The binder covers a patch of strands and loops on the N-terminal domain of a bacterial DsbD-type thiol:disulfide interchange protein. The strands present two arginines, while the loops mix histidines and acidic residues with a tryptophan, a leucine and a valine.

Target sequence: MRMKLYLISLLLIVIPLMESHAGEADVVAVKVVAQQEDTYRFDVTVSHQDEGWKHYADKWDIVGPDGTVFGTRTLLHPHVDEQPFERSLSGVKIPKDIQQITVRAHDLVHQYGGKVMVVTLP

The starting design is a 68-residue helical minibinder: PPPPSTNADDEDYAANNPEYGEEVMRLMAELRRLLYPDGNVPLDIEDMIAREAYRYMRREIRRRRLQQ

This is the structural model for those sequences.
């Protein structure tokens, strides 16, 4: 009983130290539509507590299994109220032998530290 | 073709048209400088500045097409 109580108390101390500001840019949804000749359209939804020009989600990437970046969508400015938000990138060429890709979002402070999504190509 | 009509459409267009994107960013910076010269822009105003910049740019695209 006392050992469990001490472990819970230690965990609670750690939790408050981790919540003081806006976090990483998270990918929360991805929709992929095949286009012509090994090209794809990606509709990607990102969630991030954008805090203005010093800290906002500024891009997301389509990344292959070996780390090759097949496309990058720039997010031109902060989205303080529009959260989460969906943006698209079309004409992304991905070789036929690639079956899965990872979508990752980037912010100016935590870089690619947030939640990613692995997607199987149609 | 008509100009973009939503923020998402504007940003998709800007991502695919670098000259448009650069003009939007320049206009946003000018609006910030004129309205908030001390640089302290309220967070709830940041999105409004973007909407106004896109609204102006939609009119500008239409004007340029009429001059051709």
């Amino acid at each position: 009983m006392r050992m469990k109580l001490y472990l819970i108390s230690l965990l609670l101390i750690v939790i408050p130290l981790m919540e003081s500001h806006a976090g990483e840019a998270d990918v929360v949804a991805v929709k992929v539509v095949a286009q012509q000749e090994d090209t794809y359209r990606f509709d990607v939804t990102v969630s991030h507590q954008d805090e203005g020009w010093k800290h906002y989600a500024d891009k997301w990437d389509i990344v292959g299994p070996d780390g090759t970046v097949f496309g990058t969508r720039t997010l031109l400015h902060p989205h303080v109220d529009e959260q989460p938000f969906e943006r698209s990138l079309s004409g992304v060429k991905i070789p036929k032998d690639i079956q899965q890709i990872t979508v990752r979002a980037h912010d100016l402070v935590h870089q690619y530290g947030g939640k990613v999504m692995v997607v199987t190509l149609p | 073709p008509p100009p973009p009509s939503t923020n998402a459409d504007d940003e998709d267009y800007a991502a695919n048209n670098p000259e448009y994107g650069e003009e939007v960013m320049r206009l946003m910076a000018e609006l910030r400088r004129l309205l908030y010269p001390d640089g302290n822009v309220p967070l709830d105003i940041e999105d409004m500045i973007a909407r106004e910049a896109y609204r102006y740019m939609r009119r500008e695209i239409r004007r340029r097409r009429l001059q051709q």

On the target, R73, T74 and E86 to S88 lie in the strands, and E51 to W53 and L76 to E82 lie in the loops. Every structure and outcome here is computed, so each verdict reflects a modelled interface and not an experiment.

What does Y54→S, in the binder's third helix, do to the starting design?

Result: Predicted affinity falls. The tyrosine rests against target H77 and hydrogen-bonds to it. Serine keeps a hydroxyl but is probably too short to reach, although the mutant cannot be placed reliably on the target.

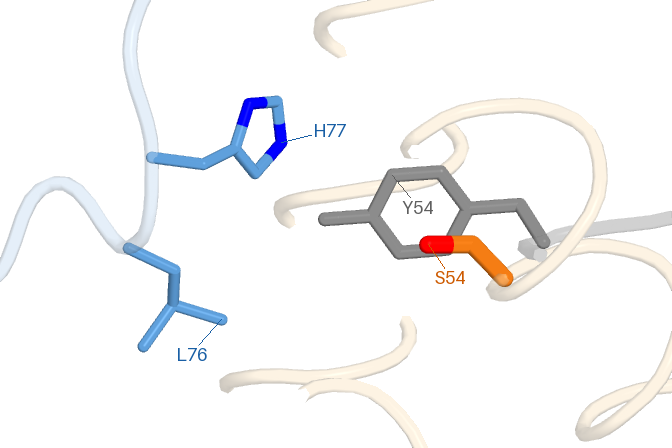
Y54→S overlaid on the earlier pose, with the old side chain gray, the new one orange, and target L76 and H77 blue. Each close-up shows one of several predicted models, with close polar atoms joined by dashes; the text goes by what most predictions agree on, which may be fewer bonds.

How does D12→A, in helix 1, fare?

Result: It lowers predicted affinity. The aspartate forms a salt bridge with target R73, which alanine cannot do. Losing that charge pair is the likely cause, though the mutant's binding position is uncertain.

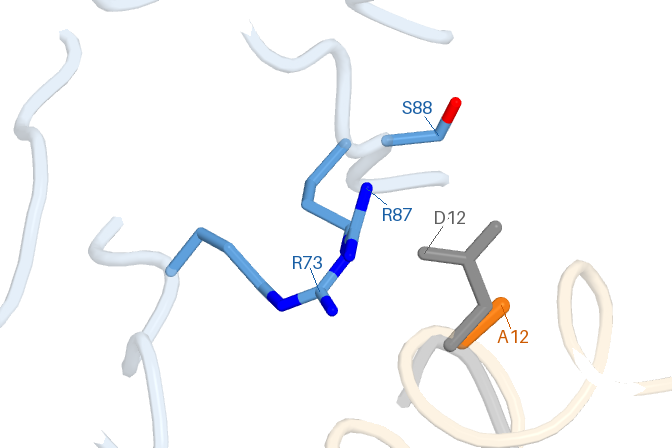
D12→A overlaid on the earlier pose, with target R73, R87 and S88.

What follows from G21→W in helix 2?

Result: Predicted affinity drops. The glycine only grazes target L76, and the mutant has no dependable placement. There may be too little room for an indole ring.

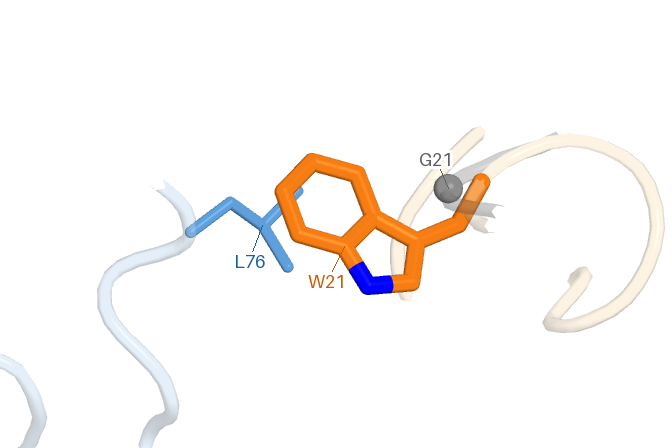
G21→W overlaid on the earlier pose, beside target L76.

How does M25→L, also in helix 2, compare?

Result: Predicted affinity rises, making this the best design so far. Both side chains lie against target W53 and L76, so the contacts alone do not explain the gain. Less flexible than methionine, leucine may settle there at lower cost.

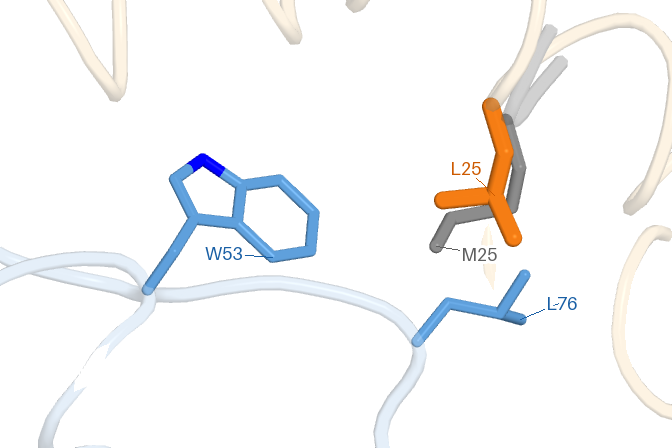
M25→L with target W53 and L76.

With L25 carried forward, what does R32→V in helix 2 do?

Result: Predicted affinity falls sharply. Arginine lies against target W53, whereas valine makes no lasting contact. A long, cationic side chain suits an aromatic ring, and valine probably cannot span the gap.

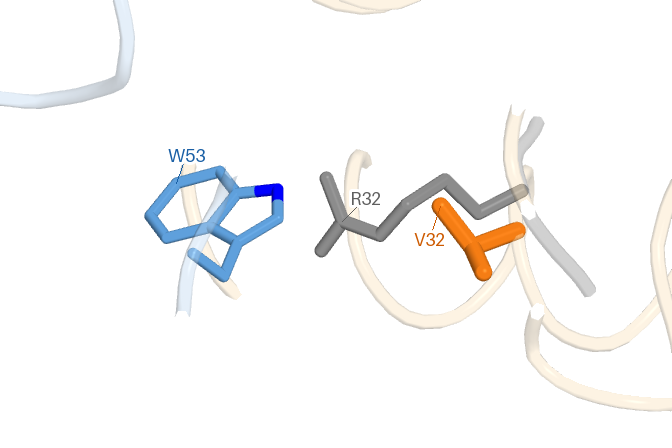
R32→V beside target W53.

What is the effect of D47→S in helix 3?

Result: There is a large fall in predicted affinity. The aspartate nestles against target H79 and V80 and hydrogen-bonds to the backbone of V80, D81 and E82. Serine holds none of these contacts, the binder shifts, and its L43 leaves target E51. This suggests that the aspartate anchors the binder on this loop.

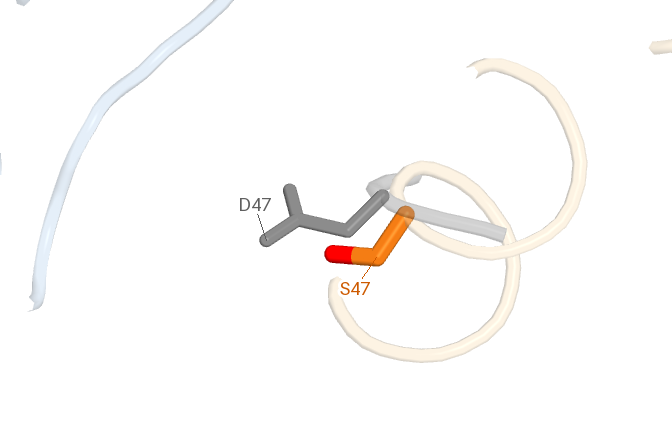
D47→S, with the old binder overlaid on the new pose.

What about A53→F in the same helix?

Result: Predicted affinity falls steeply. The alanine has no consistent target contact, and the mutant's placement is unreliable, so contacts offer no explanation. The bulky ring might disturb the binder's own packing.

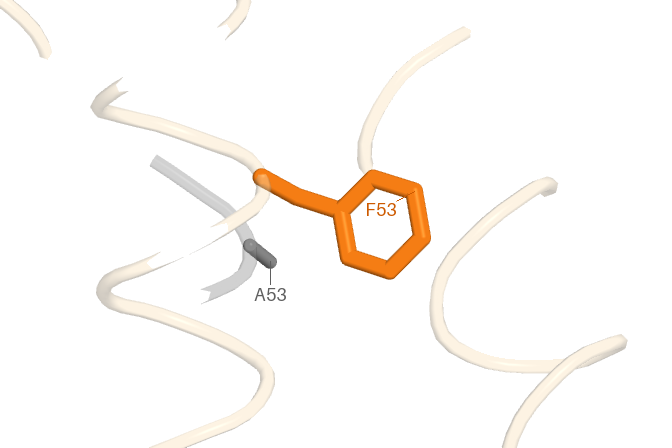
A53→F, with no target residue near enough to draw.

How does the design respond to D12→P in helix 1?

Result: Predicted affinity is much lower. In the best design so far, D12 pairs with target R73 and also hydrogen-bonds to the backbone of S88. Proline cannot replace that carboxylate and may distort the helix, but no trustworthy pose is available to check.

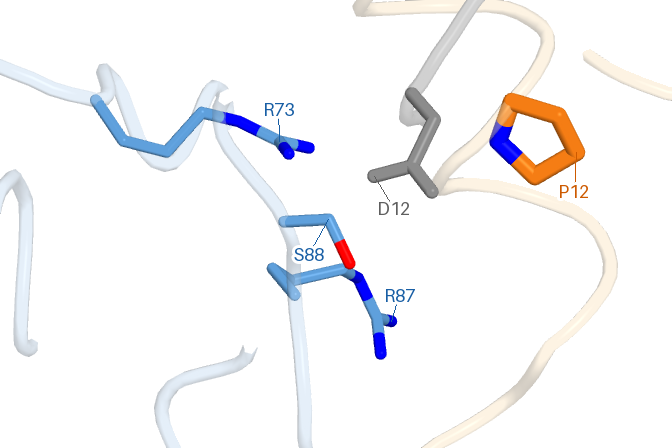
D12→P overlaid on the earlier pose, with target R73, R87 and S88.

What happens with M28→Q in helix 2?

Result: Predicted affinity goes down. Methionine fits against target W53 and H77, while glutamine only brushes them. The two are similar in length, so the polar amide is probably a poorer partner for these rings.

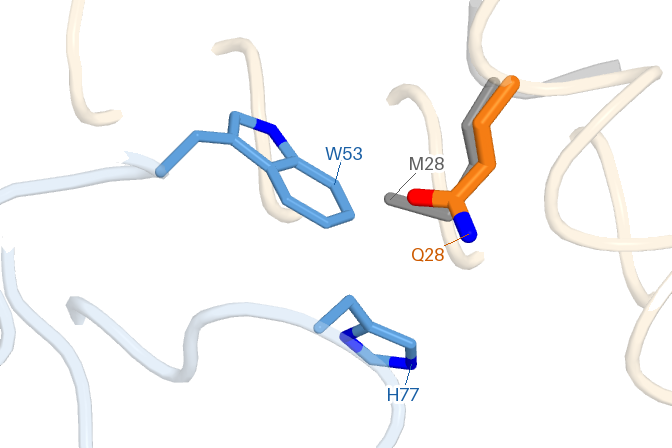
M28→Q with target W53 and H77.

What does D12→W do in helix 1?

Result: It greatly reduces predicted affinity. Tryptophan gives up the links to target R73 and S88 and finds no stable replacement. The binder moves, its E11 loses a backbone hydrogen bond to target R73 and packing against R87, and its A15 parts from R73. Bulk apparently cannot stand in for charge.

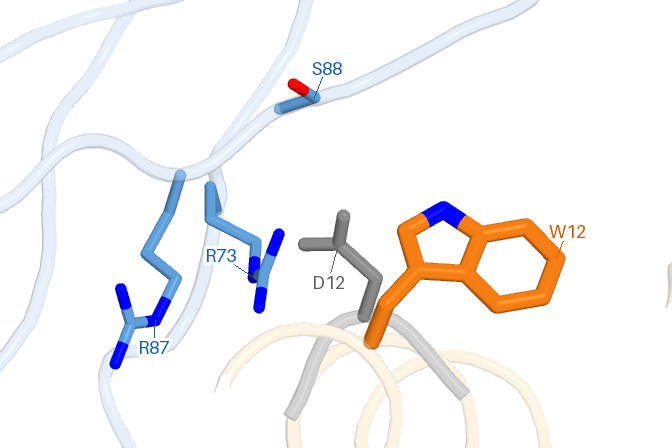
D12→W with target R73, R87 and S88.

How does D12→Q compare with the best design so far?

Result: Predicted affinity falls a long way. Glutamine merely skims target R73 and S88, and binder E11 and A15 lose their packing against target R87 and R73, respectively. Together with alanine, proline and tryptophan, this polar but neutral residue points to a need for the carboxylate.

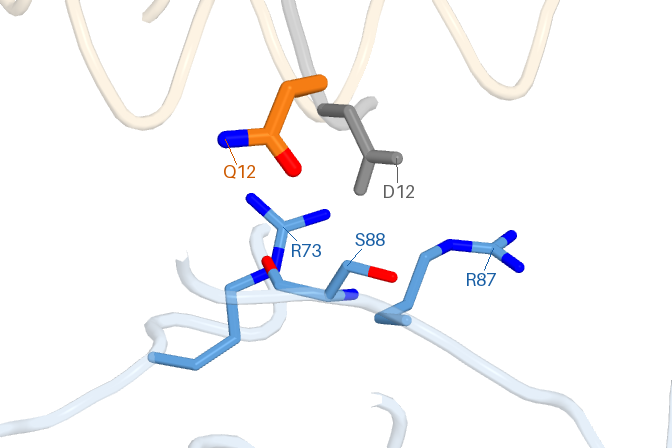
D12→Q with target R73, R87 and S88.

What comes of D47→Y in helix 3?

Result: Predicted affinity declines. Tyrosine trades the hydrogen bonds to the target's loop backbone for a glancing touch on E82, and binder L43 moves from target E51 to V80. That new packing may explain why the loss is smaller than with serine.

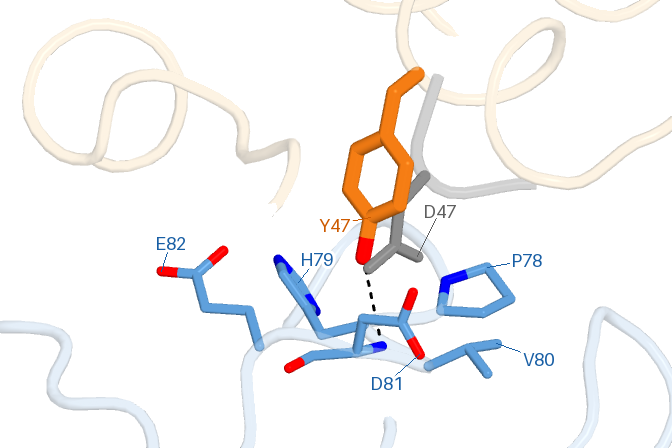
D47→Y beside target P78 to E82.

What does Y54→H change in helix 3?

Result: Predicted affinity rises, and H54 is kept. Histidine preserves the hydrogen bond to target H77 without tyrosine's packing. Elsewhere, binder N7 gains a hydrogen bond to target E82 and binder L43 meets target V80, while binder E11 loses its hydrogen bond to H77. Given the serine mutant, reaching H77 with a polar group seems to matter more than having a large ring.

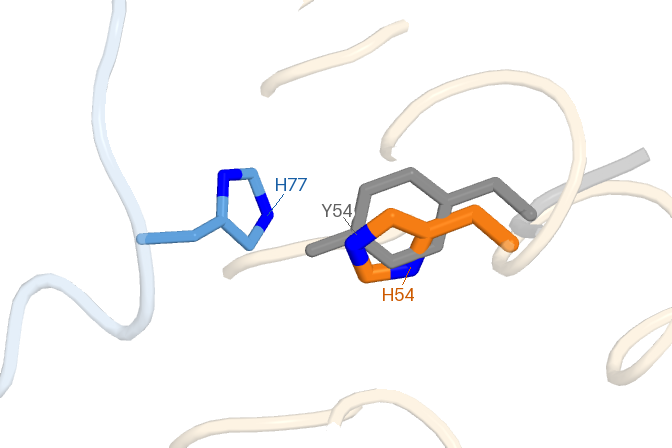
Y54→H beside target H77.

With L25 and H54 in place, how does A8→S in helix 1 fare?

Result: Predicted affinity falls. Alanine sits against target R87, but serine makes only faint contact with E86 and R87. Binder E11 regains its hydrogen bond to target H77, yet the small nonpolar contact appears to be worth more.

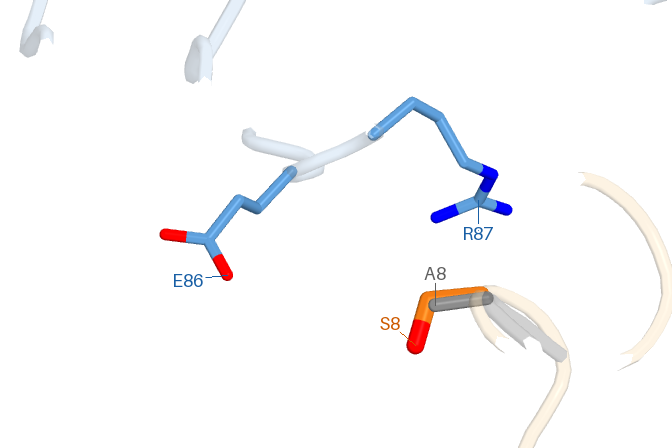
A8→S with target E86 and R87.

What is the effect of R32→P in helix 2?

Result: The substitution lowers predicted affinity. Like valine, proline loses the contact with target W53, the probable cause. Binder D12 also loses its hydrogen bond to target S88, while binder E46 gains packing against target V80. The contacts do not clearly explain why proline costs less than valine did in an earlier design.

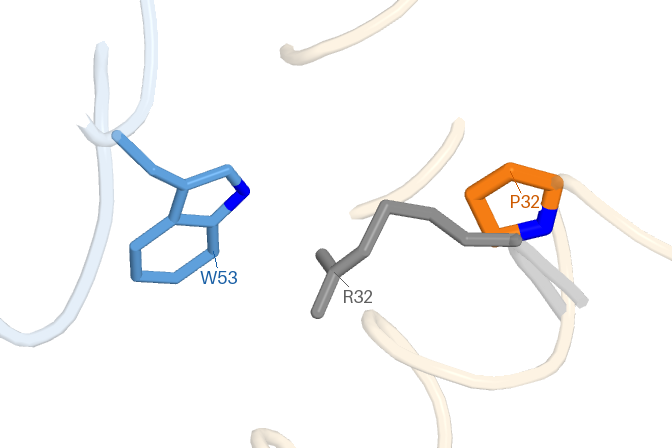
R32→P beside target W53.

How does D47→Q perform in helix 3?

Result: Predicted affinity drops sharply. Glutamine still touches target V80 and D81 and hydrogen-bonds to D81, and binder E11 regains its bond to target H77. However, the hydrogen bonds to the loop backbone and the packing against H79 are gone. Removing a negative charge near target D81 evidently does not make up for aspartate's fit.

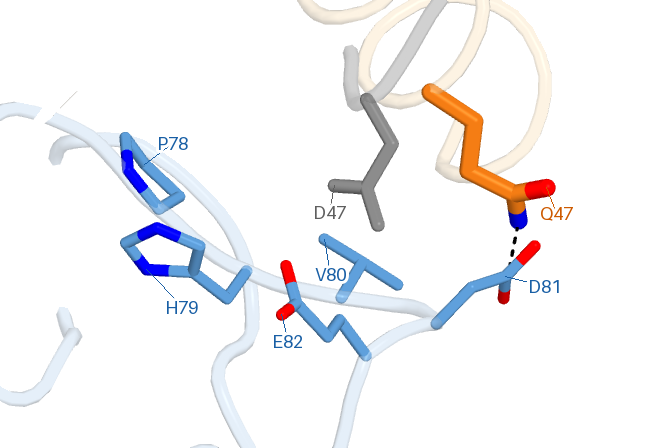
D47→Q beside target P78 to E82.

What does A15→I do in helix 1?

Result: Predicted affinity rises, and I15 is kept. Alanine contacts target R73, whereas isoleucine lies against T74. Binder E11 loses its backbone hydrogen bond to target R73 and its packing against R87, and binder D12 loses its bond to target S88. The larger nonpolar surface plausibly outweighs these losses, with both salt bridges still intact.

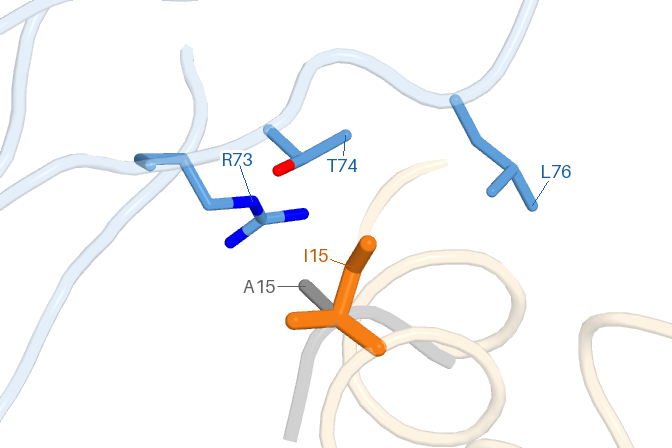
A15→I with target R73, T74 and L76.

The best design overall carries A15→I + M25→L + Y54→H. Its interface is modelled with confidence, and its predicted affinity is far above that of the start.

Final sequence: PPPPSTNADDEDYAINNPEYGEEVLRLMAELRRLLYPDGNVPLDIEDMIAREAHRYMRREIRRRRLQQ

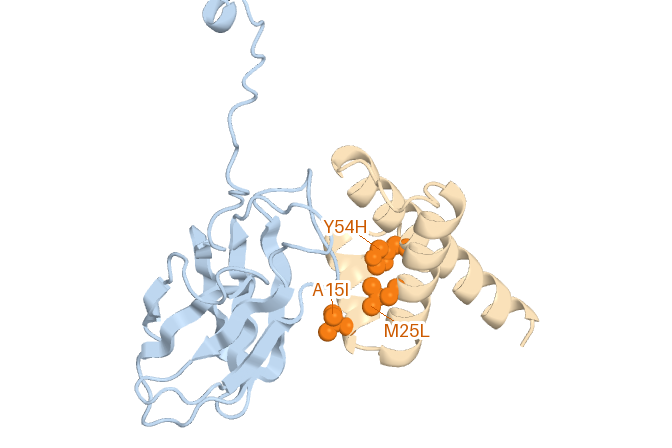
The final complex, with the target pale blue, the binder pale orange, and side chains that differ from the start as orange spheres.

Against this target, the predictions favor two aspartates on the binder: D12 to pair with target R73, and D47 to hydrogen-bond to the target backbone from V80 to E82. Every replacement tried at either position lowers predicted affinity, even glutamine. Binder E11, which pairs with target R87, and binder E46, which hydrogen-bonds to target W53, add polar contacts whose worth is untested.

Around target W53, L76 and H77, the models prefer leucine at binder position 25, methionine at 28 and the long arginine at 32. Position 54 does best with histidine, which reaches target H77 with a hydrogen bond. Over the target's strands, they prefer nonpolar binder residues: a small alanine at 8 and a larger isoleucine at 15.

The predictions argue against neutral replacements for either aspartate, short side chains at binder positions 32 and 54, polar substitutions at 8 and 28, and bulky aromatics at 21 and 53.